Designing a nanobody against a Clostridium DUF3343 domain-containing protein

Target sequence: METYENEFIIVFQSYNQAMLLYSELIKMGCKVQMVSTPCNLTKGCSQSITFSTIDIRKIIDALENNNMKVAGIYKIIKNNNYVNYIPIQRA

Starting nanobody, numbered sequentially along the chain: EVQLVESGGGLVQPGGSLRLSCVGSGRDTILLAAGWYRQAPGQEPEFLARIMLLGNTVYADSVKGRFTISRDLAKSTVYLQMDYLKPEDTAVYYCNALGVLEVEDAWGQGTQVTVSS

Predicted structure:
């Protein structure tokens, strides 16, 4: 498990948003993973994309180029046995 | 670690305007989210505004319609445009921001705004 490389998570409003963005990010050469959305970040949609600091500008570009309104973007903070999510973008 | 420096404060007459700037410096200075607070002597800090990564904004009711937060991600800079200033707006204004490599917000040292005739 390579949690050190992916410090951010995008929560989507639909599965189709996640699929569209994921395919574009792969074409752009980003190191992203599609994962199940953590329970404390969702009430419906269960797919998310994780990405690292190195790709953040590409992520911003892809979201803006697609005019994509995601449910949220969070910074992942791991401390001992806790995982915290700091919002850096909301719907 | 990111370092924040506010500027643009000063003395202004009631009804006047000021534009505050907050510049981040350091390694990887993308400001993921940023905001402004103010504090008058002997009072608790007051939240004013926050801007998120893709441009969404939130304002305190006390300044909505008079203050506008904006940013330039390429310049690692956050702005606060303050219009129709009142004597009650007199305070030290602080910016804060979450840098891309940080686990908590950094804070600037503050800039004084004084609204007086």
């Amino acid at each position: 498990m390579e949690t050190y490389e992916n410090e951010f998570i995008i929560v989507f409003q639909s599965y189709n948003q996640a699929m569209l963005l994921y395919s574009e990010l792969i074409k752009m050469g980003c190191k992203v993973q599609m994962v199940s959305t953590p329970c404390n970040l969702t009430k419906g949609c269960s797919q998310s994309i994780t990405f690292s600091t190195i790709d953040i500008r590409k992520i911003i570009d892809a979201l803006e180029n697609n005019n994509m309104k995601v449910a949220g973007i969070y910074k992942i903070i791991k401390n001992n046995n806790y995982v915290n999510y700091i919002p850096i973008q909301r719907a | 670690e990111v370092q924040l420096v506010e500027s643009g404060g000063g003395l202004v007459q009631p009804g006047g305007s000021l534009r505050l700037s907050c510049v981040g410096s350091g390694r990887d200075t993308i400001l993921l989210a940023a905001g402004w607070y103010r504090q008058a002597p002997g009072q608790e800090p007051e939240f004013l505004a926050r801007i998120m990564l893709l441009g969404n904004t939130v304002y305190a009711d006390s300044v909505k319609g008079r203050f506008t937060i904006s940013r330039d991600l390429a310049k690692s800079t956050v702005y606060l445009q303050m219009d129709y200033l009142k004597p009650e707006d007199t305070a030290v204004y602080y910016c804060n921001a979450l840098g891309v490599l940080e686990v908590e917000d950094a804070w600037g040292q503050g800039t004084q705004v004084t609204v007086s005739s």

All structures and binding effects below, however plausible, are computed rather than measured.

Problem. Is binding lost with L54→F in the binder's CDR2?

Solution. Yes, predicted binding declines sharply. Like leucine, phenylalanine touches target L63 and Q89 and hydrogen-bonds to Q89 through its backbone. It also reaches target E64, but binder V100 loses target F8. A rigid ring may fit poorly against this helix, though the contacts hardly explain so large a drop.

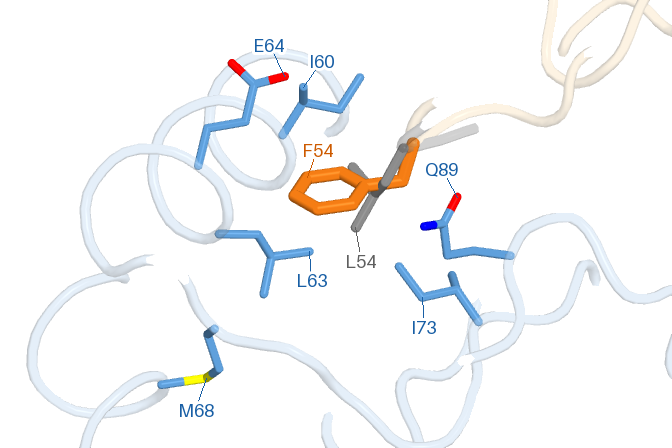
L54→F near target L63, E64 and Q89, with the old side chain gray, the new one orange and target residues blue. Throughout, dashed lines are the polar contacts of just the one model drawn; the text follows the consensus of the predictions, so the two can differ.

Problem. Do L53→E and L54→P in CDR2 cost us anything in binding?

Solution. Yes, much of the predicted binding is lost, and no reliable pose emerges. Binder L53 normally rests against target I60 and I88, with backbone hydrogen bonds to I88 and Q89. A charge among those isoleucines could be costly, as could proline's constraint on the neighboring backbone.

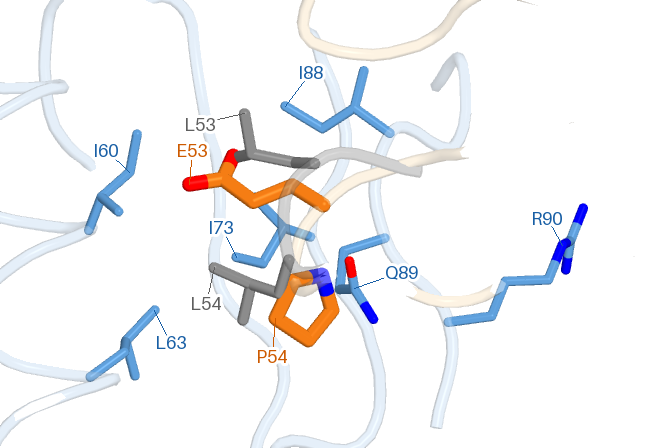
L53→E and L54→P, laid onto the earlier pose, near target I60, L63, I88 and Q89.

Problem. Where does a variant with L32→V in CDR1 and L54→F land relative to the best design so far?

Solution. Far below it in the prediction, with no dependable placement on the target. Valine shortens a side chain that touches target F8 and I88. But L54→F is already damaging alone, so we learn little about position 32.

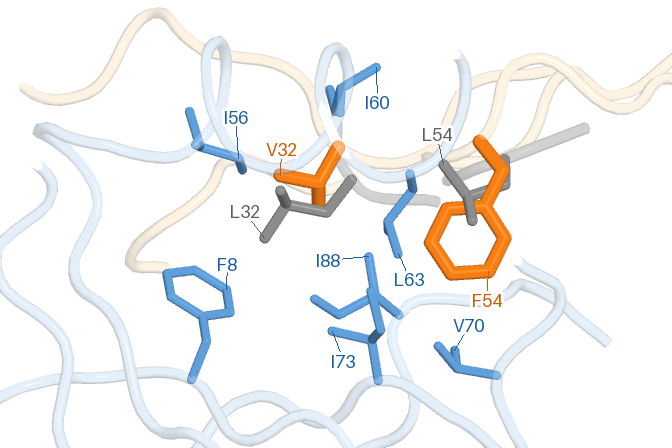
L32→V and L54→F near target F8, I60, L63 and I88.

Problem. What does V100→L in CDR3 do to target engagement?

Solution. Engagement is predicted to strengthen. Leucine keeps valine's contacts with target F8 and T53 and its backbone hydrogen bond to K75, while extending to I56. Binder L101 now meets target T53 too. The extra reach probably lets the loop sit more snugly against the helix. This variant becomes the best design so far.

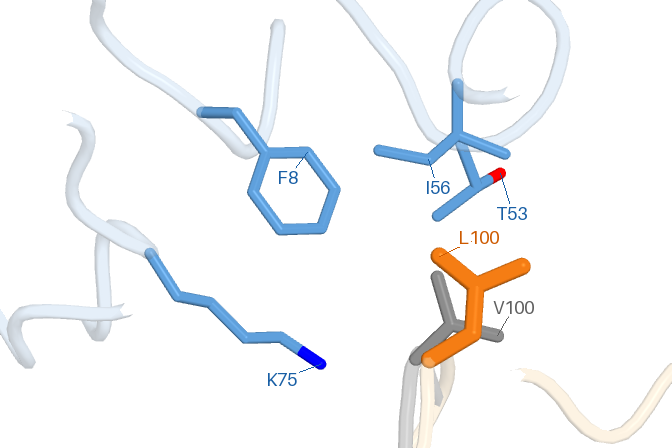
V100→L among target F8, T53, I56 and K75.

Problem. Would I30→K in CDR1 with L53→I in CDR2 be a step backward?

Solution. Yes, predicted binding worsens greatly, and the pose is uncertain. Binder I30 lies against target R57, which could repel a lysine. Isoleucine at 53 branches closer to the backbone than leucine and may fit badly between target I60 and I88. Either swap could be responsible.

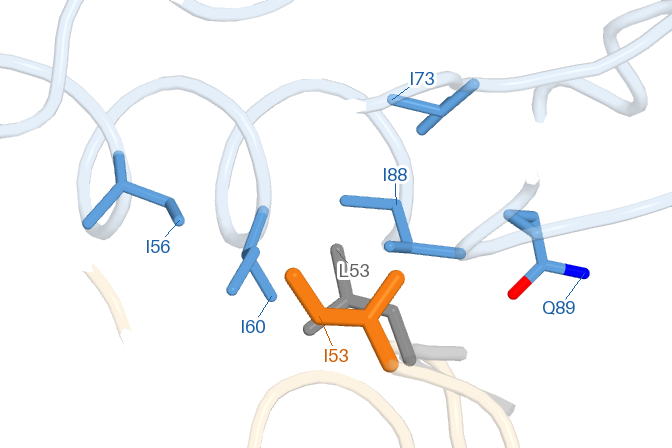
L53→I near target I60, I88 and Q89.

Problem. After M52→F and V58→D in CDR2, does binding go down?

Solution. No, it is predicted to go up instead. Phenylalanine keeps methionine's contacts with target I88 and Q89 and trades P87 for R90. Aspartate forms a salt bridge with R90, where valine had no lasting target contact. Binder T57 gains a backbone hydrogen bond to R90, and binder L98 meets target K75. Engaging the arginine plausibly helps, though neither swap can claim the credit alone. Both are carried forward.

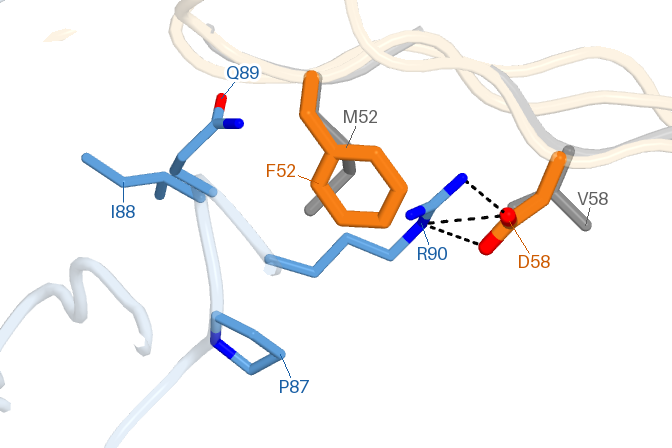
M52→F and V58→D along target P87, I88, Q89 and R90.

Problem. Is binding lost with A33→T in CDR1 and L54→M in CDR2?

Solution. No, the prediction is a gain. Threonine settles against target I88, which alanine only grazes. Methionine keeps the contacts leucine now makes with target I60, L63 and Q89 and adds E64, although binder L98 loses target K75. Phenylalanine also reaches E64, so any benefit from methionine more likely reflects its flexible fit. Both swaps join the best design so far, their shares unresolved.

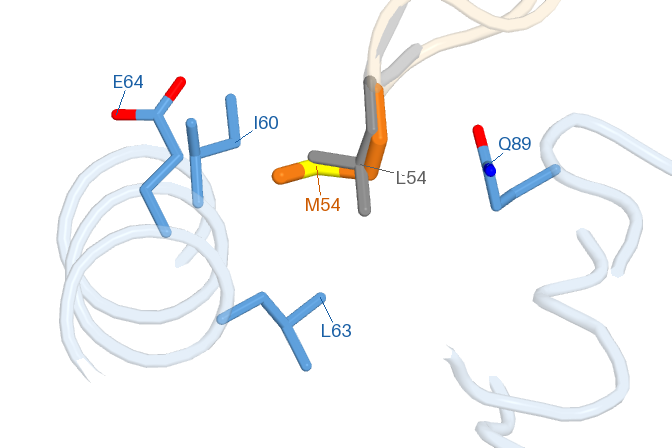
L54→M beside target I60, L63, E64 and Q89.

Problem. Does T57→R in CDR2 cost us anything in binding?

Solution. No cost; predicted binding holds. Both residues hydrogen-bond to target R90 through the binder's backbone, which probably explains why the side chain matters little. Threonine stays.

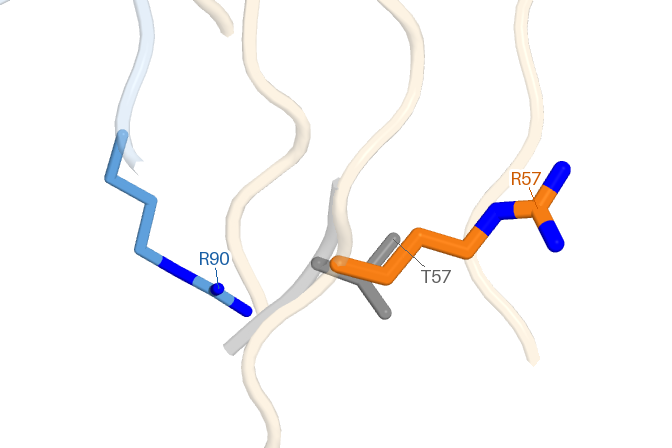
T57→R beside target R90.

Problem. Where does a variant with F52→W and D58→W in CDR2 land relative to the best design so far?

Solution. On par, as predicted, so it is not adopted. W52 adds target P87 to its contacts, and binder L53 reaches target I56. W58 lies against target R90 in place of the salt bridge, while binder T57 loses its bond to R90. The added packing may offset the polar losses, suggesting the salt bridge is replaceable.

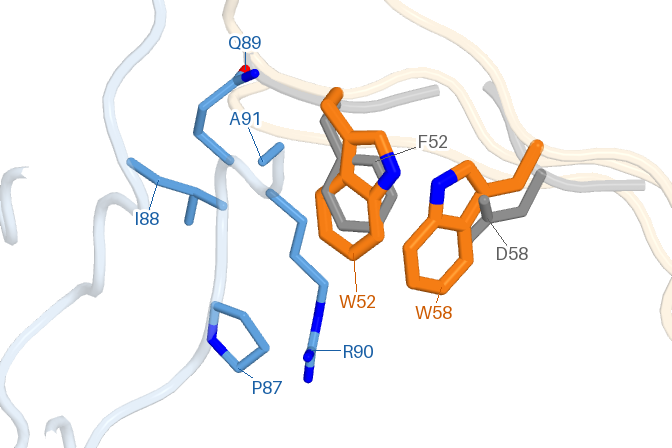
F52→W and D58→W near target P87, I88, Q89 and R90.

Problem. What does L53→V in CDR2 do to target engagement?

Solution. Engagement is predicted to weaken. Valine still touches target I60 and I88 and pairs backbones with I88, but the backbone hydrogen bond to Q89 disappears. Being shorter and branched near the backbone, it probably fills this hydrophobic site less well than leucine.

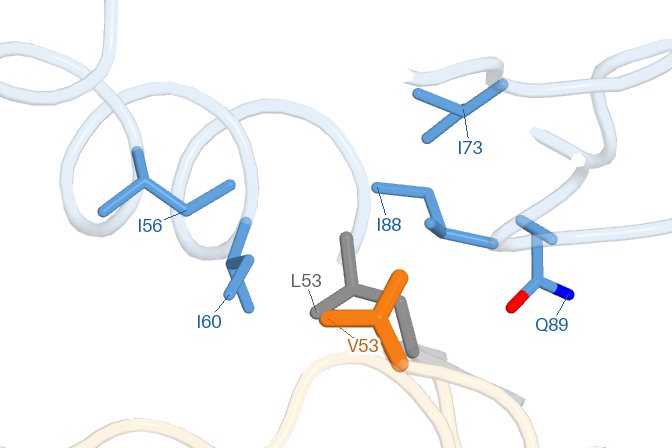
L53→V near target I60, I88 and Q89.

Problem. Would F52→W in CDR2 with L100→R in CDR3 be a step backward?

Solution. No, the prediction is more like standing still, and neither swap is kept. Tryptophan again adds target P87. Arginine loses target F8 but keeps I56 and the backbone bond to K75, and hydrogen-bonds to the backbone of target T53. Binder L101 leaves that threonine, while binder L53 and D58 gain packing with target I56 and R90, respectively. These exchanges seem to balance.

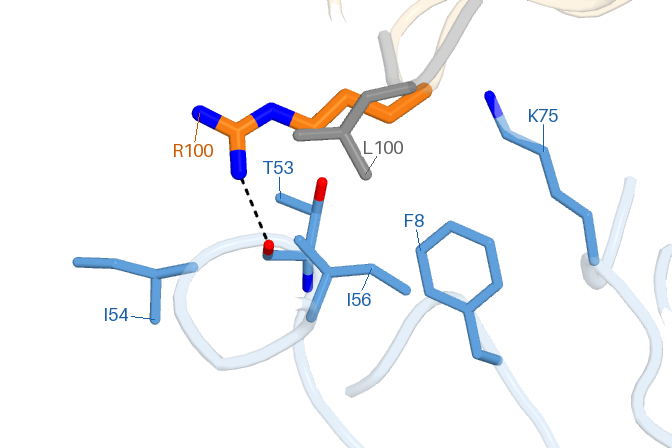
L100→R near target F8, T53, I56 and K75.

Problem. After L53→T in CDR2 and L100→Y in CDR3, does binding go down?

Solution. Yes, it is predicted to fall steeply. Threonine preserves the backbone bonds and adds a hydrogen bond to the backbone of target I88, but loses the packing against that residue. Tyrosine loses target F8. Since the arginine variant tolerates losing F8, the small polar residue at 53 is the likelier cause, though the swaps are not separated.

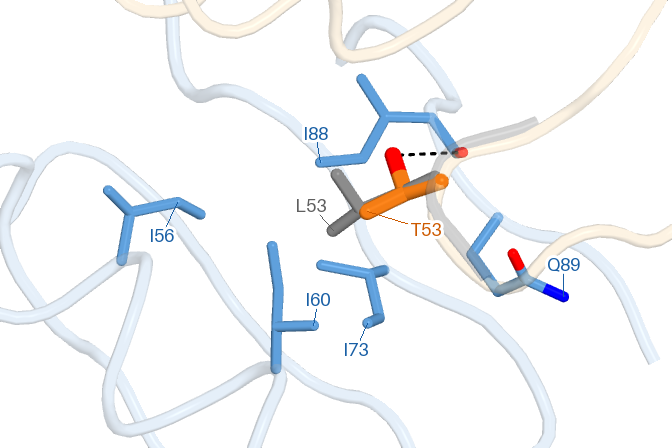
L53→T near target I60, I88 and Q89.

Problem. Is binding lost with L100→I in CDR3?

Solution. No, it is preserved in the prediction. Isoleucine touches the same target residues, F8, T53 and I56, and keeps the backbone bond to K75. This site apparently accepts either branching pattern. Leucine stays.

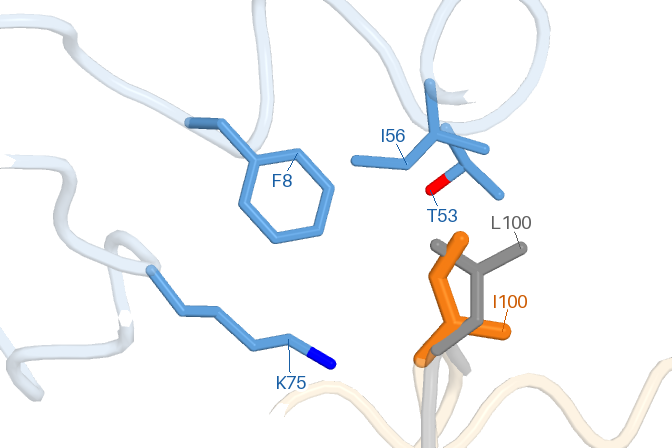
L100→I among target F8, T53, I56 and K75.

Problem. Does L53→H in CDR2 cost us anything in binding?

Solution. Yes, the predicted loss is large, and no trustworthy pose remains. A flat, polar ring is probably a poor substitute for leucine between target I60 and I88. Here the swap comes alone, so the loss traces to position 53.

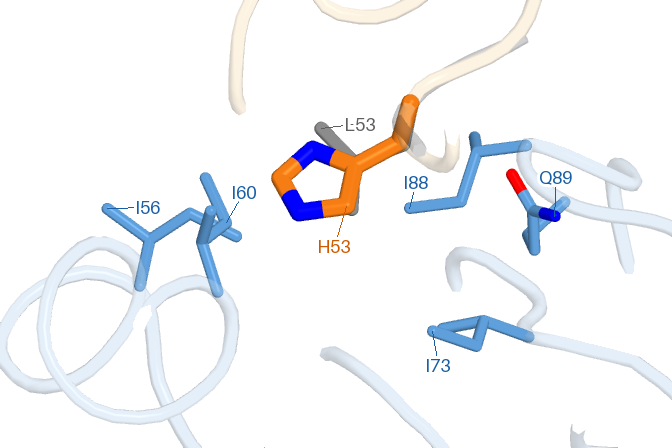
L53→H, laid onto the earlier pose, near target I60, I88 and Q89.

Problem. Where does the CDR2 variant T57→I land relative to the best design so far?

Solution. Level with it in predicted binding. The backbone bond to target R90 persists, as it does with arginine, again suggesting that only the main chain matters here. Threonine is retained.

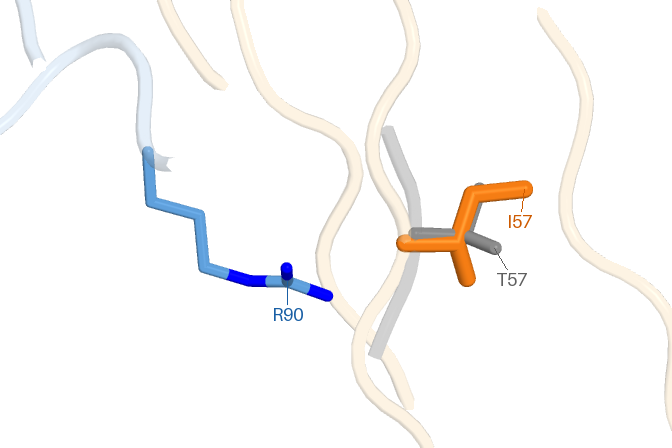
T57→I beside target R90.

Problem. What does V103→A in CDR3 do to target engagement?

Solution. Probably little, as the prediction is about unchanged. Alanine still touches target I77, so valine's extra bulk seems to contribute little. The swap is not kept.

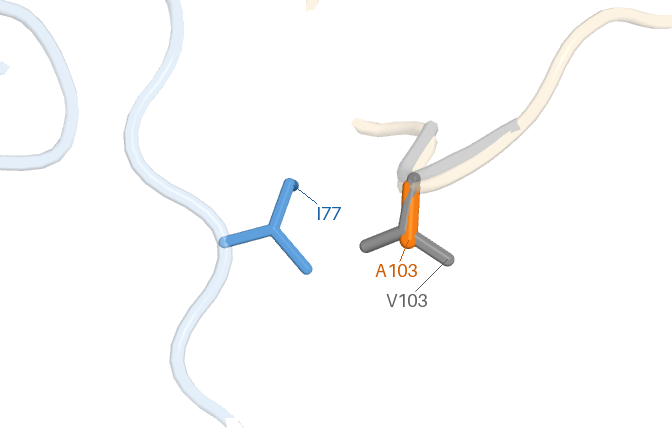
V103→A beside target I77.

Problem. Would L101→F with V103→I in CDR3 be a step backward?

Solution. No, predicted binding stands still. Position 101 still touches target T53, and 103 still touches target I77. The larger side chains find no new partners, which may explain the tie. Neither is adopted.

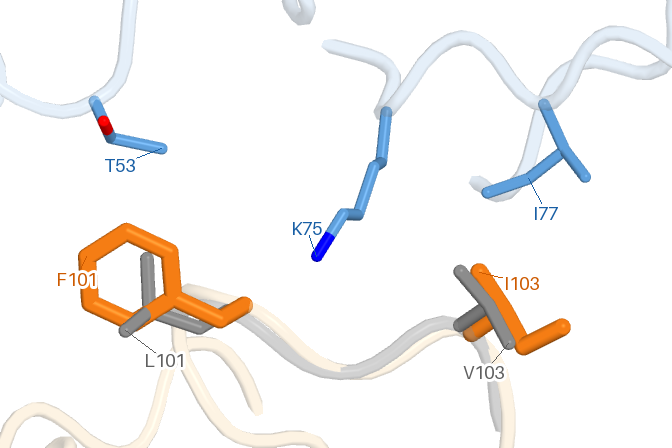
L101→F and V103→I near target T53, K75 and I77.

Problem. After M54→H in CDR2, does binding go down?

Solution. Yes, it drops sharply in the prediction. Histidine hydrogen-bonds to target E64 and keeps L63 and the backbone bond to Q89, but gives up packing against I60, E64 and Q89. Binder N56 also loses its hydrogen bond to Q89. Together with phenylalanine, this suggests the site prefers a pliable nonpolar chain to a ring.

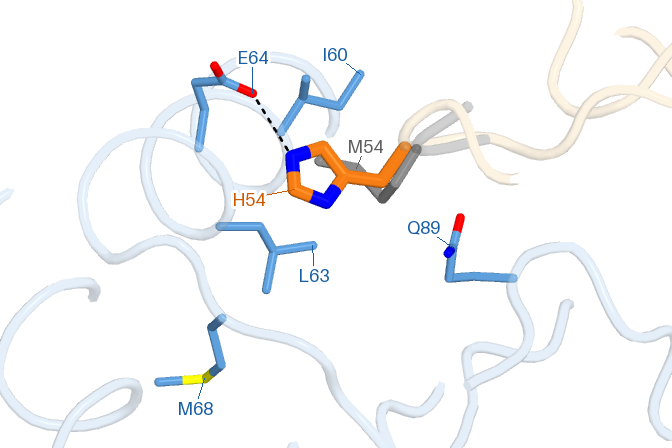
M54→H near target I60, L63, E64 and Q89.

Problem. Is binding lost with F52→Y in CDR2 and L100→E in CDR3?

Solution. No, predicted binding is preserved, though neither swap is kept. Tyrosine matches phenylalanine's contacts. Glutamate loses target F8 and I56 but retains T53 and the backbone bond to K75, while binder T29 gains a backbone hydrogen bond to target R57. Unless these other changes compensate, hydrophobic contact at 100 matters less than the leucine result suggests.

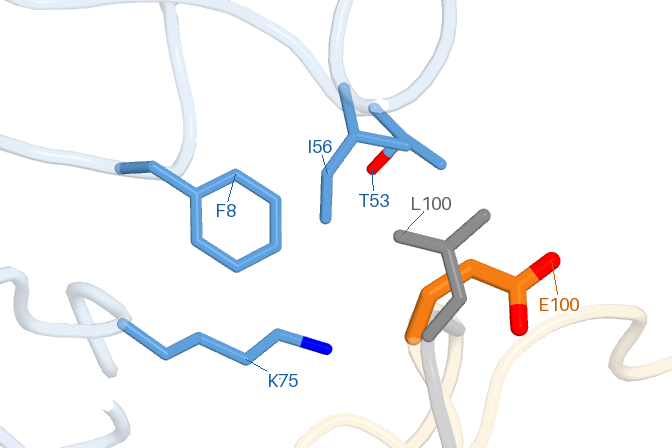
L100→E near target F8, T53, I56 and K75.

The best design overall carries A33→T, M52→F, L54→M, V58→D and V100→L. It is predicted to bind far better than the start, with a confidently modelled interface.

Final nanobody: EVQLVESGGGLVQPGGSLRLSCVGSGRDTILLTAGWYRQAPGQEPEFLARIFLMGNTDYADSVKGRFTISRDLAKSTVYLQMDYLKPEDTAVYYCNALGLLEVEDAWGQGTQVTVSS

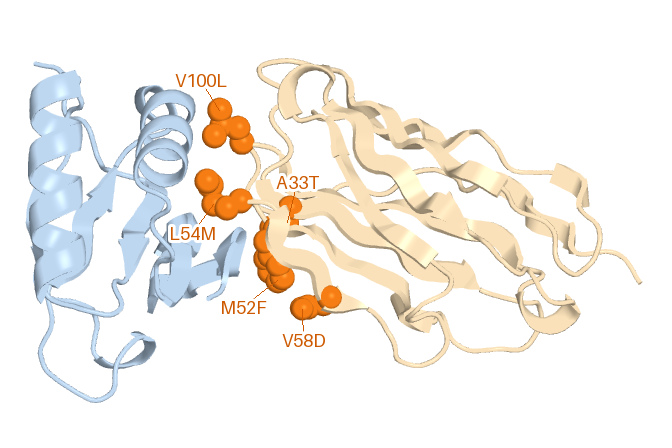
The final complex, with the target pale blue, the binder pale orange and side chains that differ from the start as orange spheres.

The predictions favor a binder whose CDR2 follows the target strand from I88 to R90, making backbone hydrogen bonds while placing nonpolar side chains against I60, L63 and I88. Binder position 53 is best as leucine, since every variant replacing it fares worse. Position 54 favors methionine or leucine. Avoid histidine at either, valine at 53 and phenylalanine at 54, and treat charge, threonine or isoleucine at 53 and proline at 54 as suspect.

Around that core, the predictions favor an aromatic residue at binder 52 together with aspartate at 58 facing target R90, though tryptophans at both do as well. In CDR1, I30, L32 and T33 cover target R57, F8 and I88, with their individual worth untested. At binder 100, leucine or isoleucine beats valine, and long charged residues are tolerated in the combinations tried, all keeping the backbone bond to target K75. Binder positions 57, 101 and 103 accept the swaps tried but show no predicted gain from them.